# Substitutions in a minibinder against MobC

The target was the plasmid mobilization relaxosome protein MobC from Bacteroidota.

Target sequence: MPRPVKTDDDKRKLVIRLRVSSSEKSLIWQLAKSAGKTPSDFLRGLAIGAKPARSVPTLDREILLKILSELGKQGSNLNQIARELNRRQDHDEHDRDGWTGIDKKQFNHVLEHTDELRALIMEALAV

Starting binder sequence: SKKEKLKLKIDLFYGLSSQFQKTLKELFDNVKLSDELRERISKVAKEFFKSIDKFFENAEKKIKK

The two are predicted to dock like this:
């Protein structure tokens, strides 16, 4: 004899946590109630049945994310260079074979432009 | 040595910058961007490479023995 009994939806141990404001919670509860569902059933049903939001095409998104990754690597490397150059400032010029005279303004310009590019790429990814 | 470590980090940054320039070319060739956003990215990218060129020009002079 097969089992025709439908199991409840609580057969997984996984939990998804969502932070909401008081007004967001009230609205979610209200919408779930008007749909005749628990908030859990309501949210799960919407998320699983949701159409993907319009997004940047997959290839375009891959290129944009690659740029962000590369800017992150450059930023990390710039920070390492900055720390090394600051360490050398504690010594006489005779102890620094060729590292005197770094232009801090120029270094800061590179950092600023890196941050600007990051922000623009994030804007492209958003829509 | 300290000098060698710093030189390696600068060489790495130069290589990362060269790779980034190639990826920017891919962006401008292949990704559909609004005209406004494309112009803004292009403008900041030009200033970014200008700043890099000036910074590494000075660093290369200081590395030369």
């Amino acid at each position: 004899m097969p089992r025709p009994v439908k199991t409840d939806d609580d057969k997984r141990k996984l939990v998804i946590r969502l932070r909401v404001s008081s007004s967001e919670k009230s609205l979610i509860w209200q919408l779930a109630k008007s749909a005749g569902k628990t908030p859990s059933d309501f949210l799960r049903g919407l998320a699983i049945g949701a159409k993907p939001a319009r997004s940047v095409p997959t290839l375009d998104r891959e290129i944009l994310l690659k740029i962000l990754s590369e800017l992150g690597k450059q930023g990390s490397n710039l920070n390492q260079i900055a720390r090394e150059l600051n360490r050398r400032q504690d010594h006489d010029e005779h102890d620094r074979d060729g590292w005197t005279g770094i232009d801090k303004k120029q270094f800061n310009h590179v950092l600023e432009h890196t941050d600007e590019l990051r922000a623009l790429i994030m804007e492209a990814l958003a829509v | 040595s300290k000098k060698e470590k710093l030189k390696l980090k600068i060489d790495l940054f130069y290589g990362l910058s060269s790779q980034f320039q190639k990826t920017l070319k891919e962006l401008f060739d292949n990704v559909k961007l609004s005209d406004e956003l494309r112009e803004r990215i292009s403008k900041v990218a030009k200033e970014f490479f200008k700043s890099i060129d000036k910074f590494f020009e000075n660093a290369e002079k200081k590395i030369k023995k």

All structures and binding effects described here were computational predictions, and none was measured.

## Glutamate in place of Leu6 and Gln19

With glutamate in place of both Leu6 and Gln19 in the binder's first helix, predicted engagement of the target waned sharply against the starting design, which remained the reference. Leu6 had rested against target Ile81, Glu84 and Trp99. Glu6 instead formed a salt bridge with target Arg88 but lay near the like charge of target Asp97, while position 19 stayed peripheral. Lost packing and charge repulsion may have outweighed the new ion pair, although neither substitution was tested alone.

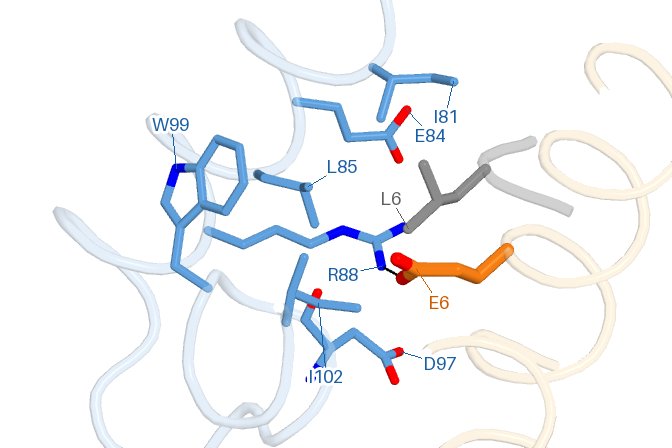
Glutamate in place of binder Leu6, with the old side chain gray, the new one orange and target residues, including Ile81, Glu84, Arg88, Asp97 and Trp99, blue. Dashes in these pictures mark polar contacts in a single prediction; the text goes by what most predictions agree on, which may be fewer bonds.

## Serine in place of Thr23

Serine in place of binder Thr23 was predicted to be inconsequential and was not adopted. This first-helix position lost its packing against target Lys66, Ile67 and Glu70 but kept its hydrogen bond to Glu70, suggesting that the threonine methyl group was dispensable.

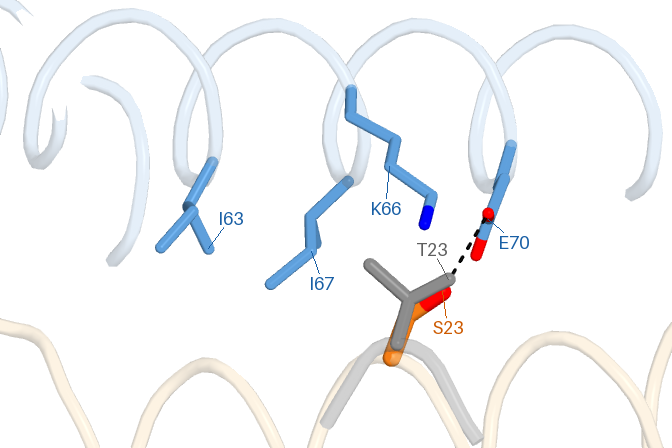
Serine in place of binder Thr23, beside target Ile63, Lys66, Ile67 and Glu70.

## Aspartate in place of Phe55

Relative to the reference, predicted binding deteriorated severely with aspartate in place of binder Phe55. The ring had extended from the second helix onto target Ile102, Gln106 and Phe107, and the mutant could not be placed reliably. A short, charged side chain was probably a poor match for this largely nonpolar patch.

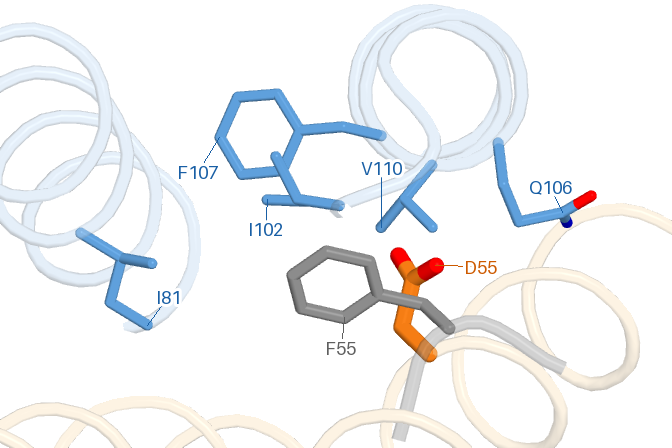
Aspartate in place of binder Phe55, overlaid on the reference pose near target Ile102, Gln106 and Phe107.

## Glutamate in place of Phe55

Modelled engagement also waned sharply with glutamate in place of binder Phe55, and again no dependable pose emerged. The longer acid offered no rescue, consistent with a need for hydrophobic bulk against target Ile102 and Phe107.

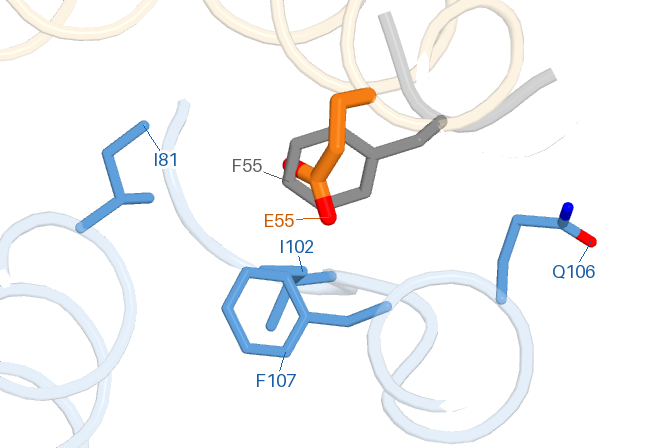
Glutamate in place of binder Phe55, overlaid on the reference pose near target Ile81, Ile102, Gln106 and Phe107.

## Methionine in place of Ile52

The computed verdict on methionine in place of binder Ile52 was neutral, and the reference stood. Both side chains reached from the second helix to target Val110, so either hydrophobic shape appeared adequate.

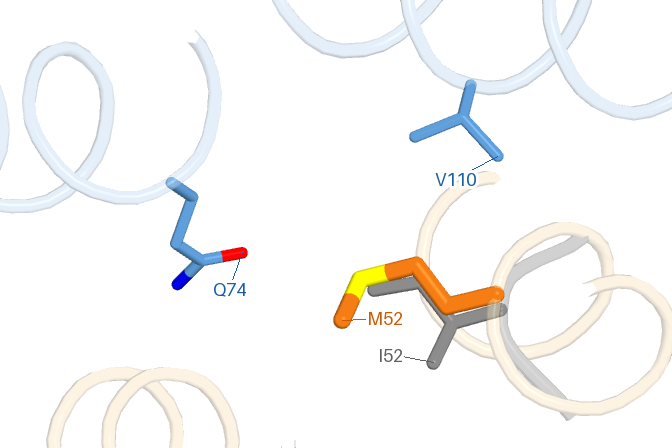
Methionine in place of binder Ile52, with target Gln74 and Val110.

## Serine in place of Asn30

With serine in place of binder Asn30, predicted binding fell far below the reference. Asn30, at the end of the first helix, had only grazed target Asp60 and Ile63, yet the mutant's placement became uncertain. These marginal contacts did not explain the loss.

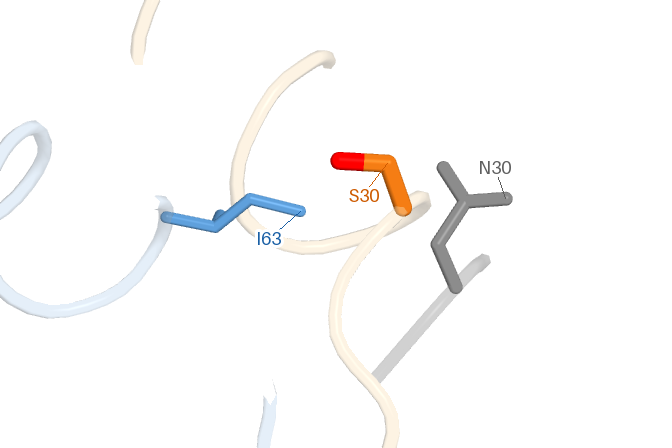
Serine in place of binder Asn30, near target Ile63.

## Tyrosine in place of Phe20 and tryptophan in place of Ala45

Predicted engagement weakened greatly when the binder carried tyrosine in place of Phe20 and tryptophan in place of Ala45. Phe20, in the first helix, had contacted target Ile67, Leu71, Gln74 and Leu117, whereas Tyr20 met the polar Glu70 and Gln74. Trp45 reached target Ile67 and Leu117 from the second helix, where alanine had hardly made contact, and the pose shifted. The combined bulk may have crowded the interface.

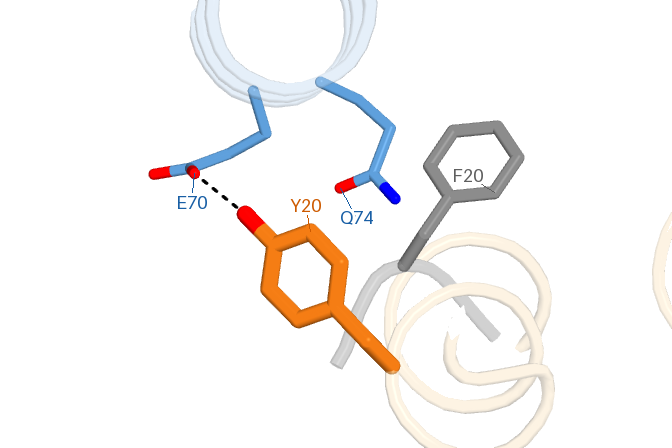
Tyrosine in place of binder Phe20, with the earlier binder overlaid on the new pose near target Glu70 and Gln74.

## Isoleucine in place of Val31

Isoleucine in place of binder Val31 was predicted to be strongly detrimental. Valine had lain against target Asp60 and Ile63 from the loop between the binder's helices, and the mutant had no well-defined bound arrangement. The loop may have had little room for even a modest enlargement.

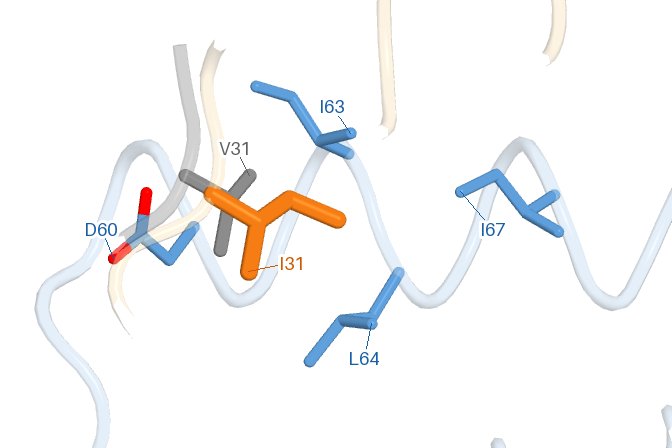
Isoleucine in place of binder Val31, beside target Asp60, Ile63, Leu64 and Ile67.

## Valine in place of Leu33

Against the reference, computed binding deteriorated greatly with valine in place of binder Leu33. This loop leucine had merely brushed target Ala124, but the mutant could not be positioned with confidence. Direct contacts did not account for the result, leaving an effect on loop shape as one possibility.

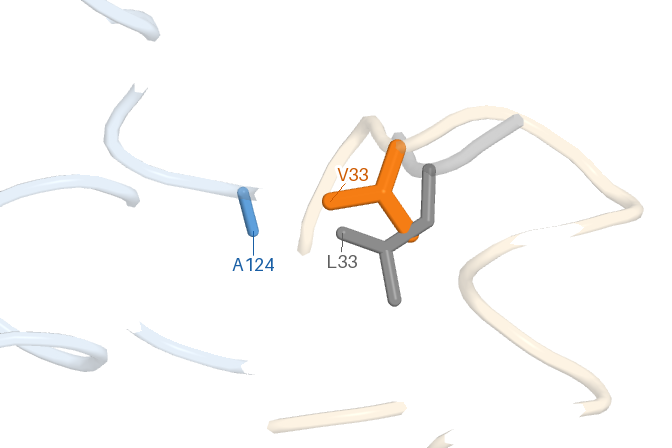
Valine in place of binder Leu33, near target Ala124.

## Proline in place of Thr23 and isoleucine in place of Ala59

Modelled engagement waned for the binder with proline in place of Thr23 and isoleucine in place of Ala59. Pro23 only skimmed the target and lacked the hydrogen bond to target Glu70 that threonine and serine had made. Ile59, in the second helix, added a faint contact with target Ile102. Proline's missing hydroxyl and tendency to distort helices offered plausible explanations, but its effect was not isolated.

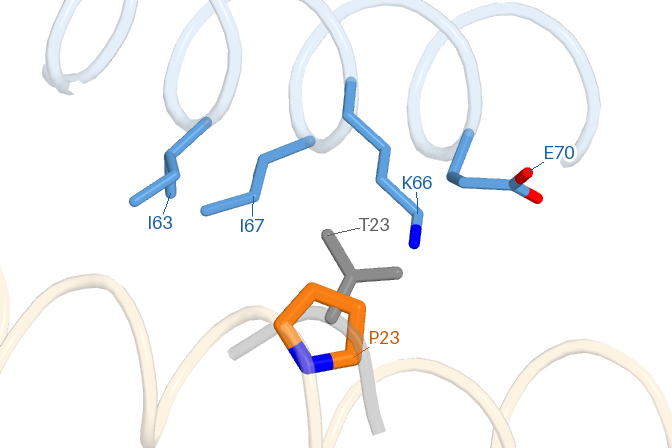
Proline in place of binder Thr23, beside target Ile63, Lys66, Ile67 and Glu70.

## Threonine in place of Arg40

The computed verdict on threonine in place of binder Arg40 was strongly unfavorable. From the second helix, arginine had leaned on target Leu120 and formed a salt bridge with target Glu123. The mutant yielded no trustworthy pose, perhaps because a short, neutral side chain could supply neither interaction.

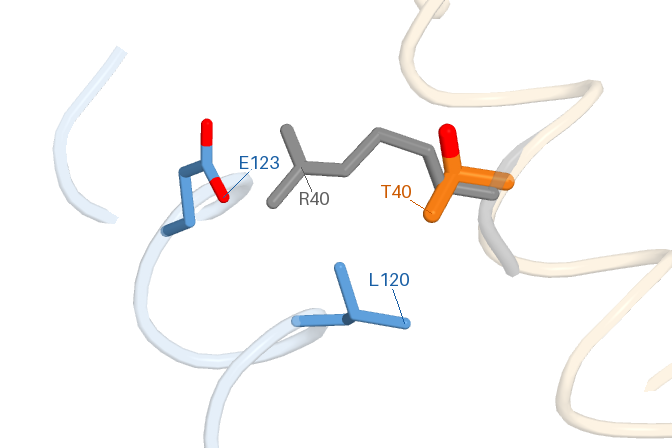
Threonine in place of binder Arg40, with target Leu120 and Glu123.

## Glutamate in place of Gln19 and isoleucine in place of Phe20

Predicted binding improved with glutamate in place of Gln19 and isoleucine in place of Phe20, and this mutant became the reference. Binder Ile20 kept the contacts with target Leu71 and Gln74, gave up Ile67 and Leu117, and added Glu70. Nearby, binder Phe13 gained packing against target Ile81 and a backbone hydrogen bond to target Gln74, while binder Lys9 lost its bond to target Asn77. The binder's new Glu19 lay close to the like charge of target Glu70, an apparent liability. Repacking along the first helix may have outweighed it, but neither substitution could be credited separately.

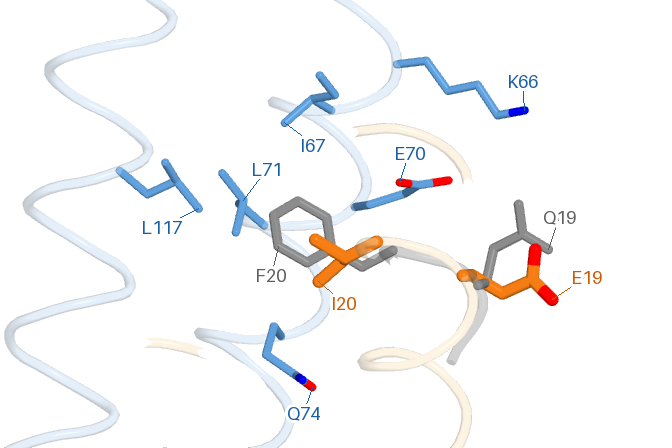
Isoleucine in place of binder Phe20 and glutamate in place of binder Gln19, with target Lys66, Ile67, Glu70, Leu71, Gln74 and Leu117.

## Proline in place of Ala45

With proline in place of binder Ala45, predicted engagement dropped far below the new reference. Alanine had scarcely reached target Leu117, yet the mutant's pose was unreliable. Disruption of the second helix seemed a likelier cause than the loss of that contact.

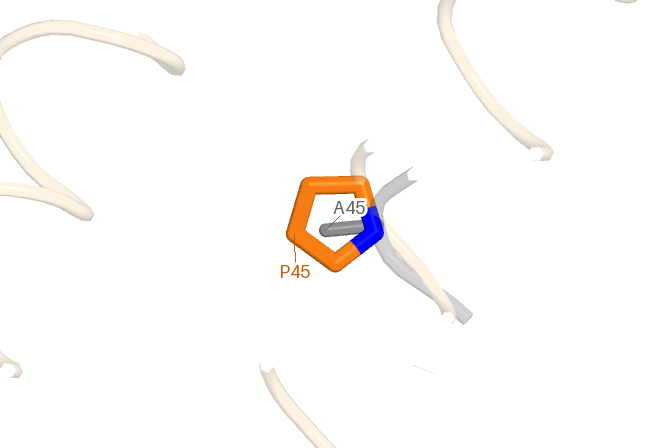
Proline in place of binder Ala45, with no target residue near enough to be drawn.

## Histidine in place of Ile20 and threonine in place of Phe48

Histidine in place of Ile20 together with threonine in place of Phe48 was computed to be inconsequential and was not retained. Binder His20 lost target Leu71 but hydrogen-bonded to target Glu70. In the second helix, binder Thr48 also lost Leu71, while staying against target His113, Thr114 and Leu117 and bonding to the His113 backbone. New polar interactions, including a salt bridge between binder Lys9 and target Glu84, may have offset the reduced hydrophobic contact.

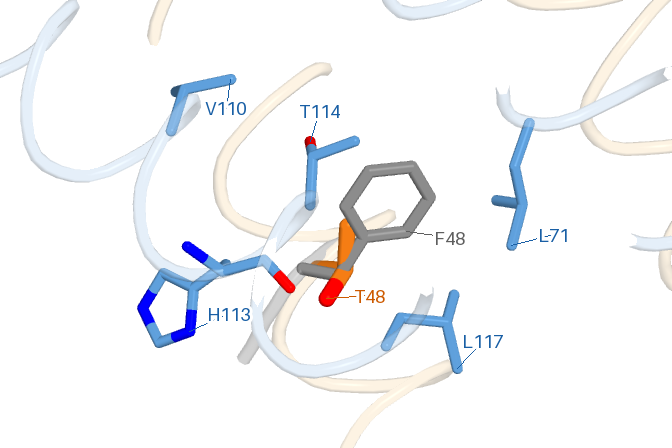
Threonine in place of binder Phe48, with target Leu71, Val110, His113, Thr114 and Leu117.

## Threonine in place of Ile10 and glycine in place of Ser17

Relative to the reference, modelled binding deteriorated severely with threonine in place of Ile10 and glycine in place of Ser17. Binder Ile10 had packed against target Ile81, and binder Ser17 had lightly touched target Gln74. Neither replacement held a consistent contact. Reduced hydrophobicity, a first helix loosened by glycine, or both could have been responsible.

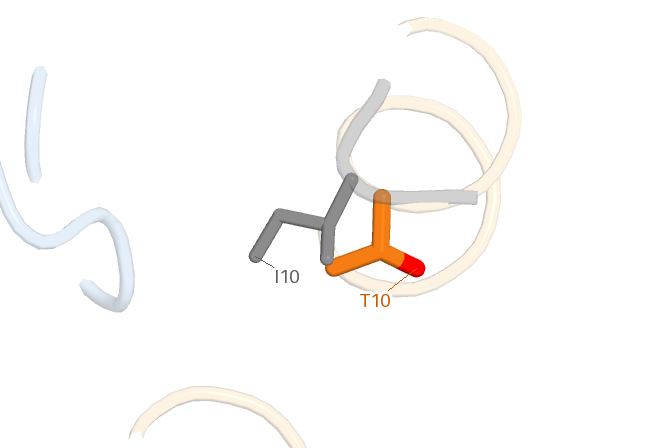
Threonine in place of binder Ile10, with the earlier binder overlaid on the new pose and no target residue near enough to be drawn.

## Lysine in place of Asn30 and histidine in place of Arg40

Predicted engagement waned steeply with lysine in place of Asn30 and histidine in place of Arg40. Binder Lys30 settled against target Ile63, while binder His40 retained target Leu120 but lost the salt bridge to target Glu123. A role for that bridge would fit the Thr40 mutant too, although position 30 had also been sensitive on its own.

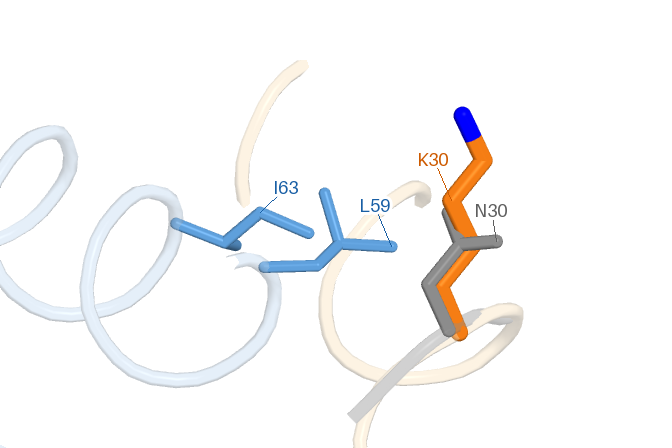
Lysine in place of binder Asn30, near target Leu59 and Ile63.

## Isoleucine in place of Leu6 and tyrosine in place of Phe48

The predicted verdict on isoleucine in place of Leu6 and tyrosine in place of Phe48 was neutral, leaving the reference unchanged. Binder Ile6 kept target Glu84 but no longer reached Leu85 or Arg88. Binder Tyr48 lost target Leu71 and preserved the contacts with His113, Thr114 and Leu117. These conservative substitutions apparently maintained enough packing.

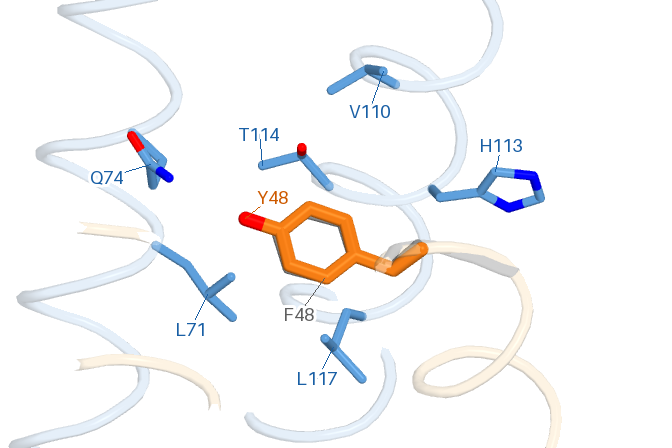
Tyrosine in place of binder Phe48, with target residues including Leu71, His113, Thr114 and Leu117.

## Histidine in place of Ser17

Computed binding deteriorated relative to the reference with histidine in place of binder Ser17. Both residues made only glancing contact with target Gln74, so the local contacts gave no clear explanation. Among changes elsewhere, binder Leu16 lost target Glu70, and binder Asn58 lost its hydrogen bond to the backbone of target Asp103.

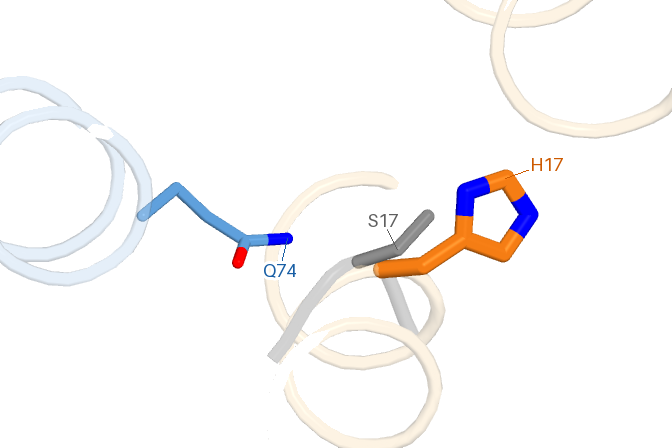
Histidine in place of binder Ser17, near target Gln74.

## Serine in place of Asn58

Predicted engagement intensified with serine in place of binder Asn58, and the substitution was kept. Late in the second helix, asparagine had contacted target Ile102 and hydrogen-bonded to the backbone of target Gly101 and Asp103. Serine gave up the Gly101 bond, preserved the other interactions and added packing against Asp103. Binder Ser51 also gained a hydrogen bond to target Gln106. The shorter polar side chain may have let the helix fit more closely against this target loop.

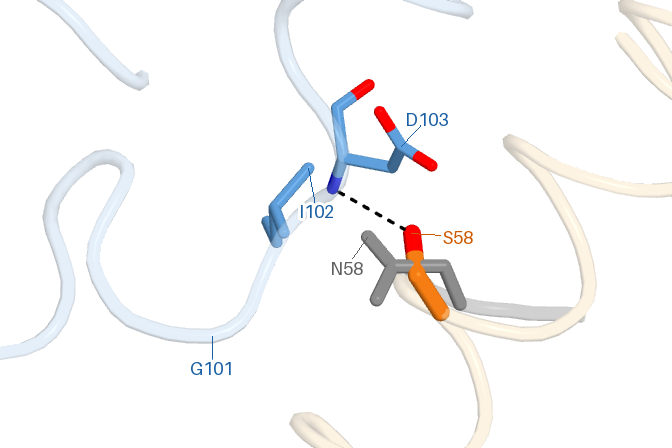
Serine in place of binder Asn58, beside target Gly101, Ile102 and Asp103.

## Final design and predicted preferences of MobC

The best design carried glutamate in place of Gln19, isoleucine in place of Phe20 and serine in place of Asn58. It was predicted to bind far better than the starting design, with a confidently modelled interface.

Final binder sequence: SKKEKLKLKIDLFYGLSSEIQKTLKELFDNVKLSDELRERISKVAKEFFKSIDKFFESAEKKIKK

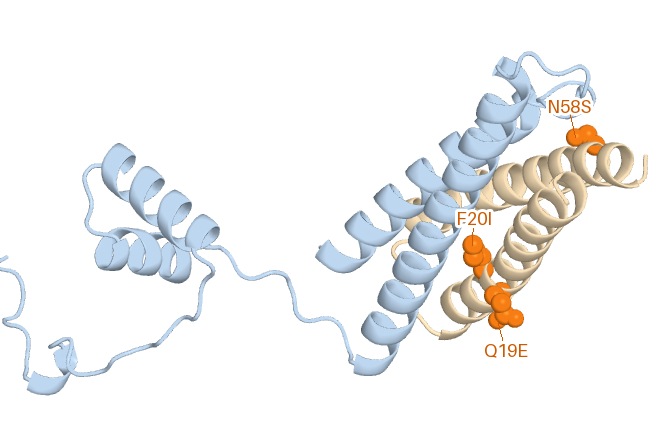
The final complex, with the target pale blue, the binder pale orange and the side chains that differ from the start shown as orange spheres.

The predictions favored two helices presenting largely hydrophobic faces. On the first, binder Leu6, Phe13, Leu16, Ile20, Leu24 and Leu27 covered the target from Arg88 back to Leu64. On the second, binder Leu37, Ile41, Val44, Phe48, Ile52 and Phe55 ran from target Ala124 back to Ile102.

Within the binder, they favored a large nonpolar residue at 55, arginine at 40 opposite target Glu123, a hydroxyl at 23 for target Glu70 and a small hydrogen-bonding residue at 58. Isoleucine at 20 was favored in combination with glutamate at 19. Position 52 accepted methionine, and position 48 accepted tyrosine or threonine in double mutants that preserved its packing on target His113, Thr114 and Leu117.

The predictions argued against acids at binder position 55, proline at 45, histidine at 17 and even conservative substitutions at Asn30, Val31 and Leu33 around the turn. With less certainty, because the substitutions came in pairs, they also disfavored polar residues at 6 and 10, glycine or proline within the first helix, and added bulk at 20 and 45 together.